A nanobody against a DUF357 domain-containing protein

A tryptophan lies among the acidic, basic and nonpolar side chains of a largely helical site on the target, a DUF357 domain-containing protein from the TACK group. The binder is a nanobody of 125 residues. All structures and binding outcomes described here are computed rather than measured.

Target sequence: MEADLVRRGLEELIRSIDLELAKTEVRLTAIAEKFGLSSWKELENFFKRGIDNPEIDLAWAEYCYLKDRRESLLKDRERAFQLLSRG

Starting binder sequence: EVQLLESGGGEVQPGGSLRLSCAASGFDFFISMMSWYRQAPGKQREWVSTIIARFLTNYAESVKGRFTISRDNAKNTLYLQMSSLRAEDTAVYYCAKQRPTENLYVARESDVDYWGQGTLVTVKP

The predicted pose of the binder on its target:
């Protein structure tokens, strides 16, 4: 009974994390489209070209936030899976 | 392994200038939000300045107009140019890898991932 509650709670957490990951990737994709890139995975190389442009610097700041958030969510997701495998 | 190695501290007269450097390794410096903090003798560590991108900088009110944070992504190095130094700027200065929050302009010590060892700045009375 208690283990079943913990399992359901962890599964709900994973679903919530997956939703947040999807939202984060939508925002990353929107930034990429703004600059004509086909994938948000191209953004880092785009920003590294060093173009001195305030609009690009603002997008870079948002990219940094979203990338850090995505990595944090992936870590939390991995931890939740590890806890599920114990139970 | 993450390392943050500060340098450039020393003694200086009031009104003087110093440039602090922080060599970073072991993480993706380019996408990282970076901060400087300082701790004066007998006081709590306080935030000084944060940089997210080339132009997105923020400063504690006590240092605005006197300190400039910058970064060189090719050298993985963070800088703090300090000018018009005062006795109250005497402190150990720490380089920090800062986690961003939803409000990109707010830096909190509780959101620091990694700290450097610090470099001492002494402004003579």
């Amino acid at each position: 009974m208690e283990a079943d509650l913990v399992r359901r709670g962890l599964e709900e957490l994973i679903r919530s994390i997956d939703l947040e990951l999807a939202k984060t990737e939508v925002r990353l994709t929107a930034i990429a489209e703004k600059f004509g890139l086909s994938s948000w995975k191209e953004l880092e190389n785009f920003f590294k070209r060093g173009i001195d442009n305030p609009e690009i610097d603002l997008a870079w700041a948002e990219y940094c936030y979203l990338k850090d958030r995505r990595e944090s969510l992936l870590k939390d997701r991995e931890r939740a899976f590890q806890l599920l495998s114990r139970g | 392994e993450v390392q943050l190695l500060e340098s450039g501290g020393g003694e200086v007269q009031p009104g003087g200038s110093l440039r602090l450097s922080c060599a970073a390794s072991g993480f993706d410096f380019f996408i990282s939000m970076m901060s400087w903090y300082r701790q004066a003798p007998g006081k709590q560590r306080e935030w000084v300045s944060t940089i997210i991108a080339r132009f997105l900088t923020n400063y504690a009110e006590s240092v605005k107009g006197r300190f400039t944070i910058s970064r060189d992504n090719a050298k993985n190095t963070l800088y703090l140019q300090m000018s018009s130094l005062r006795a109250e700027d005497t402190a150990v200065y720490y380089c920090a890898k800062q986690r961003p929050t939803e409000n990109l302009y707010v830096a909190r010590e509780s959101d620091v991932d990694y700290w450097g060892q610090g470099t001492l700045v002494t402004v003579k009375p």

Numbering is sequential along each chain and follows no antibody scheme. In the starting model, the binder's first recognition loop, CDR1, lies against target Trp60, Phe47 and their charged neighbours. CDR2 spans target Asp52 to Ala61, and CDR3 reaches target Tyr65 and Asp68. Each variant is made from the best design so far, the incumbent, and replaces it only by ranking higher.

1. With F30M in place, the binder is predicted to hold the target about as well as before. Binder Phe30, in CDR1, touches target Glu44, Phe47, Lys48 and Trp60, whereas methionine keeps only Lys48 and Trp60. A backbone hydrogen bond from binder Arg54 to target Asp57 also goes. The ring seems dispensable, but the starting design remains the incumbent.

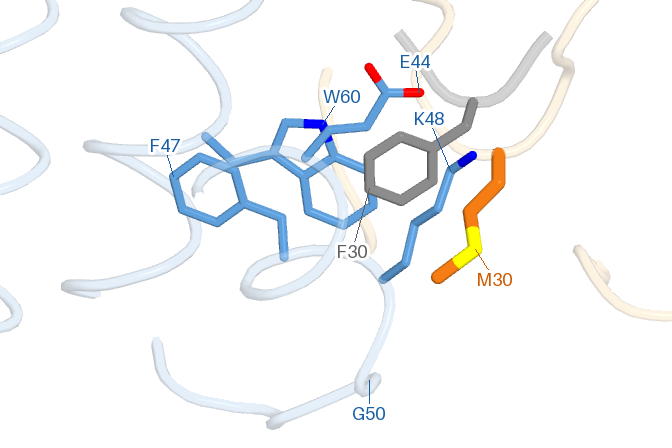
F30M beside target Glu44, Phe47, Lys48 and Trp60, with the old side chain gray, the new one orange and target residues blue. Dashes in these pictures mark polar contacts in a single prediction; the text counts only contacts that most of the models share.

2. The variant carrying A53L and R54Y, both in CDR2, is modelled as a weaker binder than the incumbent. Binder Ala53 rests against target Asp57 and Trp60, while binder Arg54 forms a salt bridge with target Asp52. The variant cannot be placed reliably on the target. Crowding by leucine and loss of the charge are both possible causes.

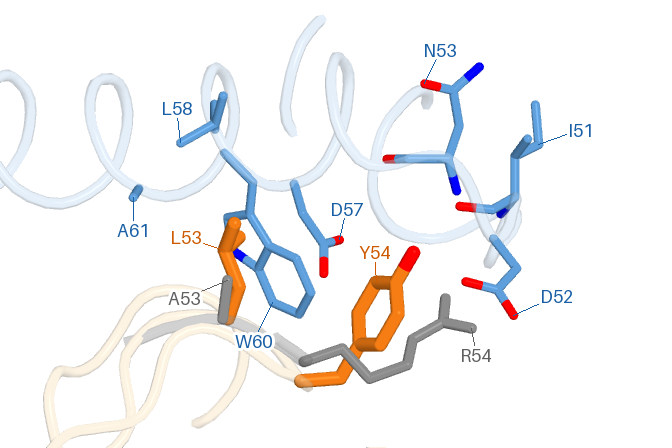
A53L and R54Y laid onto the earlier design's pose, near target Asp52, Asp57, Trp60 and Ala61.

3. For E102F, in CDR3, we would expect binding on par with the incumbent's. The binder's glutamate lies against target Tyr65 and hydrogen-bonds to it; phenylalanine keeps the contact without the bond. Binder Arg54 and Phe55 also lose backbone hydrogen bonds to target Asp57. Aromatic contact may offset these losses, or the bonds may contribute little. The mutation is not kept.

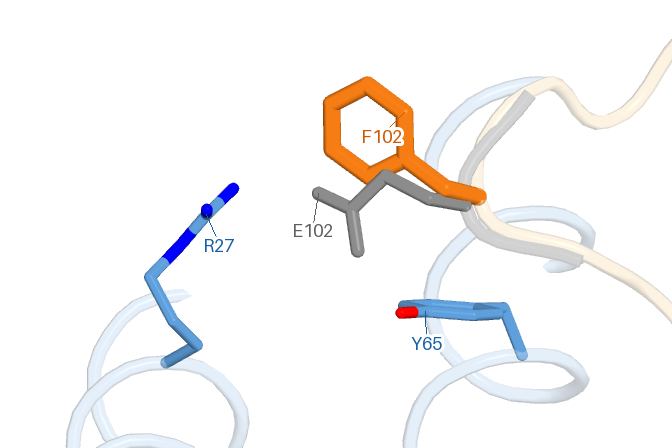
E102F with target Arg27 and Tyr65.

4. Following R54Y alone, predicted binding is reduced. Binder Arg54 pairs with target Asp52, hydrogen-bonds to the backbone of target Gly50 and leans on target Trp60. With tyrosine, no dependable arrangement of the complex emerges. Arginine offers both a long stem and a positive tip, which probably suits this acidic corner as a neutral ring cannot. Arg54 stays.

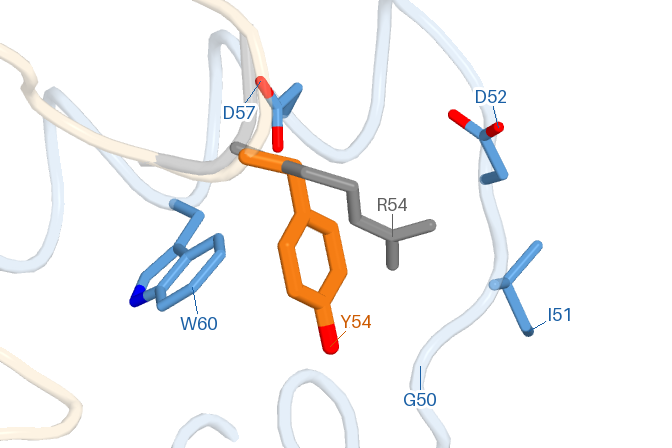
R54Y among target Gly50, Asp52, Asp57 and Trp60.

5. The computed affinity with F30E roughly equals the incumbent's. Like methionine, glutamate keeps target Lys48 and Trp60 but gives up Glu44 and Phe47. Binder Ile31 gains contact with target Trp60, and binder Arg54 loses its backbone bond to target Asp57. Since such different side chains serve, position 30 appears permissive. The incumbent is unchanged.

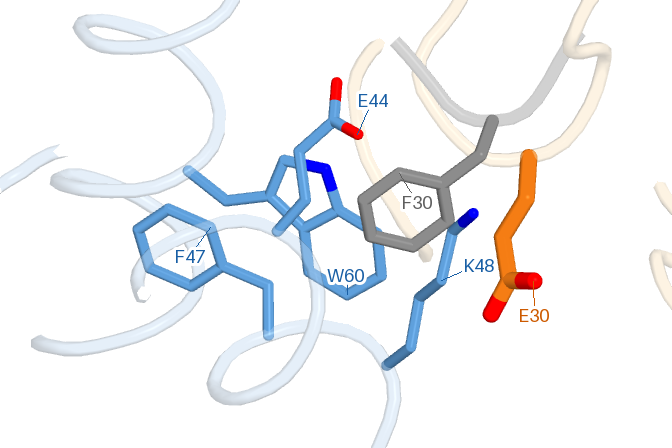
F30E with target Glu44, Phe47, Lys48 and Trp60.

6. With L56I in CDR2 and L104I in CDR3, the nanobody is predicted to bind better. Binder residue 56 keeps target Leu58 and adds Asp57, while binder residue 104 keeps target Ala61 and leaves Tyr65. Branching closer to the backbone may improve the fit, although neither mutation can be credited separately. Both pass into the new incumbent.

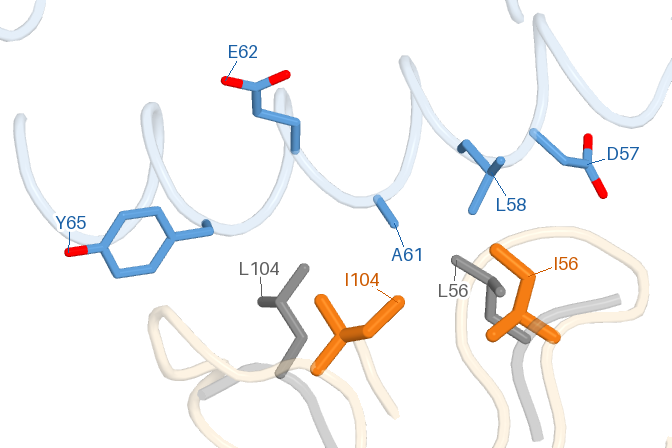
L56I and L104I along target Asp57, Leu58, Ala61 and Tyr65.

7. The I56Y variant, built from this incumbent, is the weaker binder in the prediction. Tyrosine meets target Asp57 and Leu58 just as isoleucine does. Binder Ala53 even gains target Ala61, and binder Arg54 a hydrogen bond to the backbone of target Gly50, so the contacts do not explain the decline. A compact aliphatic group may simply fit better, and Ile56 is retained.

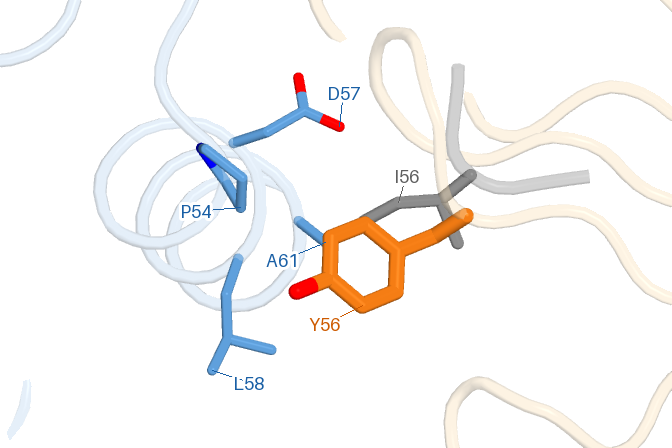
I56Y near target Pro54, Asp57, Leu58 and Ala61.

8. For I31F, in CDR1, we would expect far stronger binding than the incumbent's. Isoleucine reaches only target Glu44 and Lys67; phenylalanine adds Phe47, Lys48, Trp60, Tyr63 and Cys64. The ring appears to fill an aromatic-lined hollow that the shorter side chain leaves open. Around it, binder Asp28 forms a salt bridge with target Lys67, binder Ile52 meets target Cys64 and binder Ala53 meets target Ala61, though a salt bridge from binder Arg54 to target Asp57 is lost. This variant becomes the incumbent.

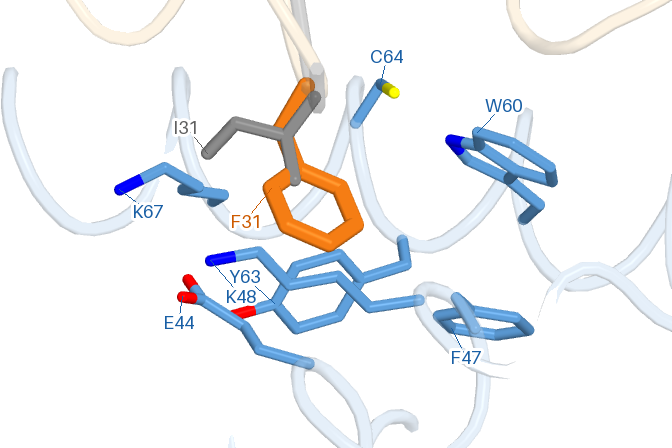
I31F among target Glu44, Phe47, Lys48, Trp60, Tyr63, Cys64 and Lys67.

9. Following I52R in CDR2 and I104T in CDR3, modelled binding is greatly reduced. Binder Ile52 covers target Ala61 and Cys64, but arginine retains only Ala61. Binder residues 104 and 53 both lose their hold on that alanine. This small nonpolar patch probably suits hydrocarbon better than charged or polar groups, though each mutation's share is unknown. Both are dropped.

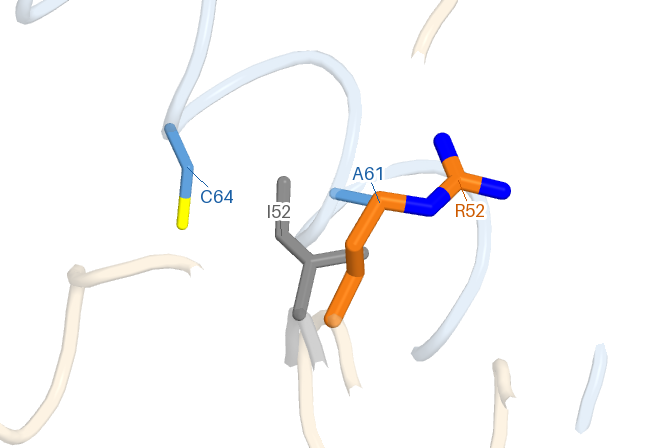
I52R with target Ala61 and Cys64.

10. The predicted affinity with F30L and F31P trails the incumbent's by a wide margin. Both of the binder's rings had adjoined target Phe47, Lys48 and Trp60, and without them its placement is uncertain. Given the earlier tolerance at position 30, proline is the likelier cause, since it removes the Phe31 ring and constrains the loop's backbone. Neither is adopted.

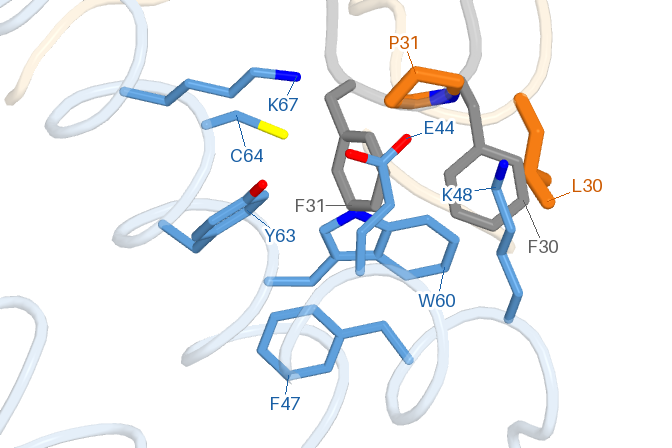
F30L and F31P near target Phe47, Lys48, Trp60 and Tyr63.

11. With F55G in CDR2, the nanobody is expected to bind about as well as the incumbent. Binder Phe55 lies against target Asp52 and Asp57, with a backbone hydrogen bond to the latter; glycine makes no lasting contact. Binder Arg54 meanwhile trades its backbone bond to Asp57 for a salt bridge. A ring apparently adds little beside these carboxylates, but the incumbent stands.

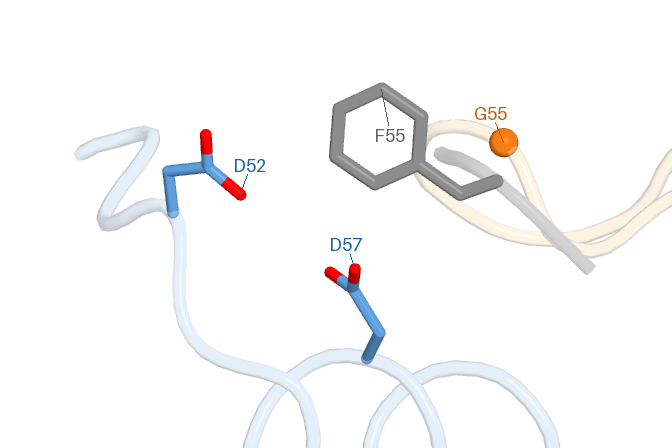
F55G beside target Asp52 and Asp57.

12. The variant with D28F in CDR1 and P100Y in CDR3 is computed to be much the weaker binder. Binder Asp28 pairs with target Lys67, despite the like charge of target Glu44 nearby, and binder Pro100 sits against target Tyr65 and Asp68. The new model is too uncertain to assign contacts. The lost charge pair, added bulk or a looser CDR3 could each contribute, and both mutations are set aside.

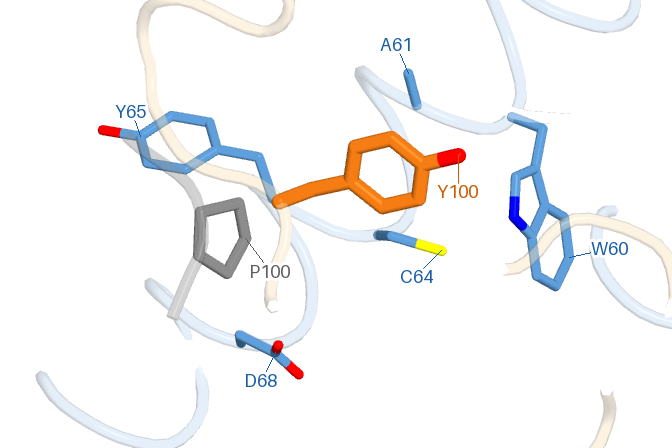
P100Y near target Cys64, Tyr65 and Asp68.

13. For I52M with Y105W, we would expect weaker binding than the incumbent's. Methionine keeps target Ala61 but loses Cys64. In CDR3, binder Tyr105 only grazes target Leu58, and tryptophan finds no steady partner. Binder Ala53 also leaves target Ala61, and binder Arg54 loses its backbone bond to target Asp57. Poorer seating of CDR2 is plausible, but the effects are not separated. Neither mutation is kept.

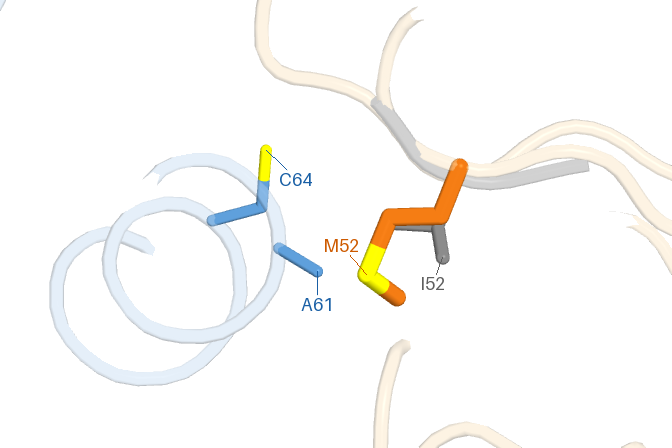
I52M with target Ala61 and Cys64.

14. Following D113S, in CDR3, predicted binding is essentially unaltered. Binder Asp113 lies close to the similarly charged target Asp68. Serine removes that apposition and makes no stable contact of its own. Any repulsion is presumably mild, perhaps screened by water, and the incumbent keeps its aspartate.

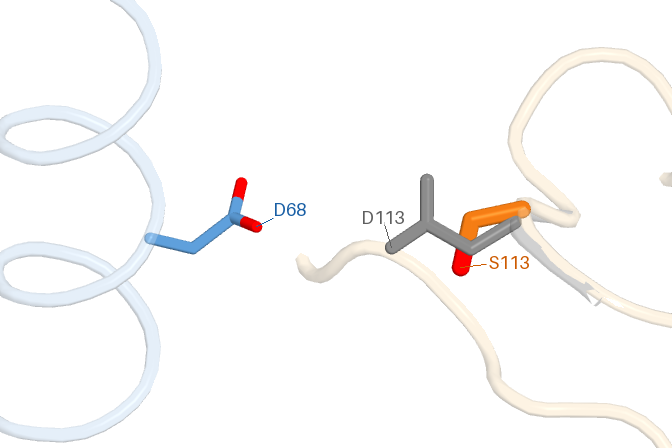
D113S near target Asp68.

15. The modelled affinity with S32L and I56D falls far below the incumbent's. Binder Ser32, in CDR1, just brushes target Cys64, while binder Ile56 rests on target Asp57 and Leu58. The variant has no trustworthy binding geometry. Aspartate would bring negative charge to an acidic neighbour, and leucine may crowd the helix; either could be responsible. Both are discarded.

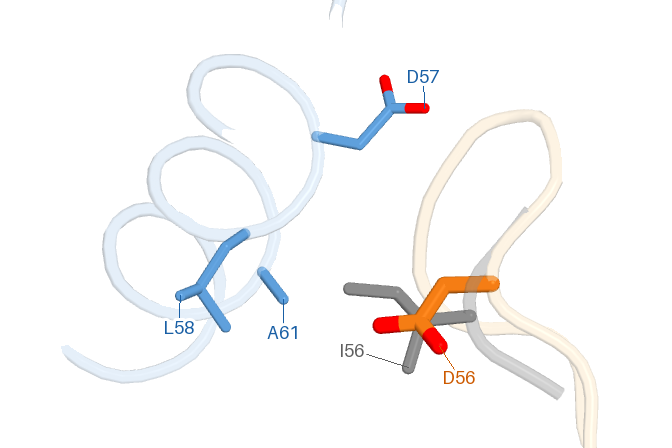
I56D near target Asp57, Leu58 and Ala61.

16. With F31R in place, the nanobody is predicted to bind far worse. The mutation removes the ring seated among target Phe47, Trp60 and Tyr63, and where arginine would lie is unresolved. Together with the isoleucine comparison, this suggests that the hollow needs a broad nonpolar face, for which a long charged chain is no substitute. Phe31 stays.

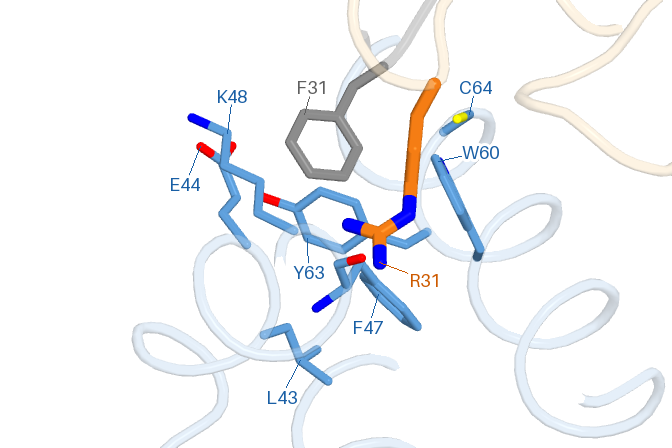
F31R laid onto the earlier design's pose, among target Glu44, Phe47, Trp60 and Tyr63.

17. The F55R variant is a stronger binder than the incumbent in the prediction. Arginine exchanges the ring's contacts with target Asp52 and Asp57 for a salt bridge to Asp52. Binder Arg54 gains close contact with both aspartates and a salt bridge to Asp57, while losing its backbone bond there and its packing against target Gly50; binder Ala53 also leaves Asp57. Because glycine at position 55 made no clear difference, the benefit probably comes from the added positive charge. This variant becomes the incumbent.

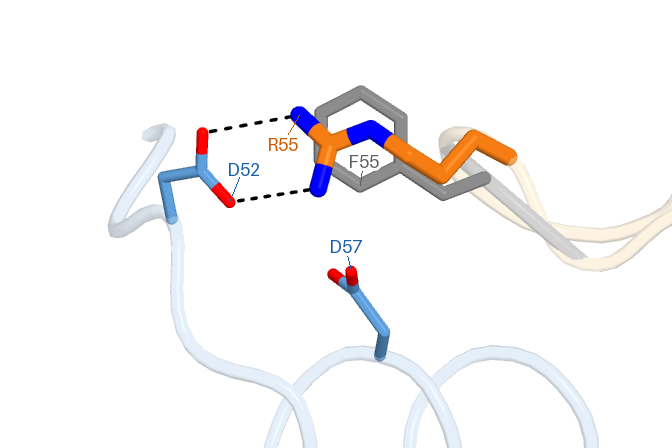
F55R beside target Asp52 and Asp57.

18. For F30R with I52V, we would expect weaker binding than the incumbent's. Arginine keeps target Lys48 and Trp60 but loses Phe47, while valine still reaches target Ala61 and Cys64. Binder Asp28 loses its salt bridge to target Lys67, and binder Arg54 fits less closely against the target aspartates. Positive charge beside Lys48 or thinner coverage by valine may be at fault. Neither is carried forward.

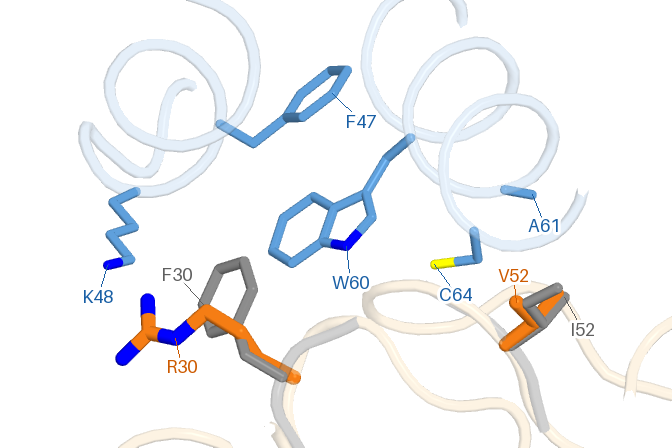
F30R and I52V with target Phe47, Lys48, Trp60, Ala61 and Cys64.

The best design of the series is variant 17, which carries I31F, F55R, L56I and L104I. It is predicted to bind far better than the start, and its interface is modelled with confidence.

Final binder sequence: EVQLLESGGGEVQPGGSLRLSCAASGFDFFFSMMSWYRQAPGKQREWVSTIIARRITNYAESVKGRFTISRDNAKNTLYLQMSSLRAEDTAVYYCAKQRPTENIYVARESDVDYWGQGTLVTVKP

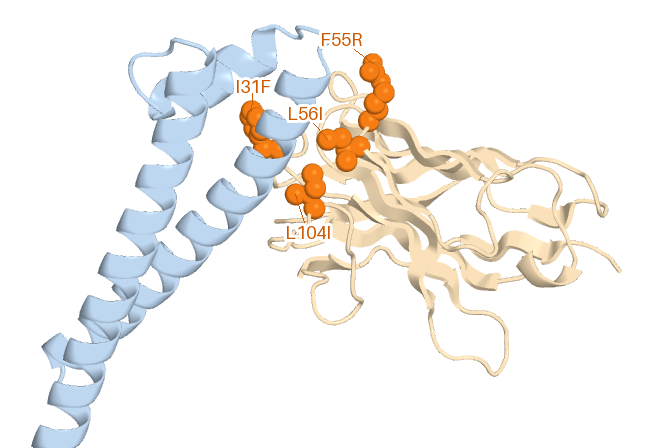
The whole final complex, with the target pale blue, the binder pale orange and the side chains that differ from the start as orange spheres.

The predictions favor, above all, phenylalanine at binder position 31, set among target Phe47, Trp60 and Tyr63. They also favor arginines at binder positions 54 and 55, facing the acidic patch of target Asp52 and Asp57. Isoleucines at binder positions 52, 56 and 104 cover target Leu58, Ala61 and Cys64, although the case for them rests mostly on paired mutations. Binder positions 30, 102 and 113 accept the single changes tried without predicted gain.

The clearest things to avoid in the binder are arginine at 31 and tyrosine at 54 or 56. With less certainty, the predictions also discourage charged or polar replacements for those isoleucines, proline at 31, and added bulk at binder Asp28, Ser32, Ala53 or Pro100. As modelled, this target wants a ring in its aromatic hollow, positive charge at its aspartates and compact hydrocarbon along its helix.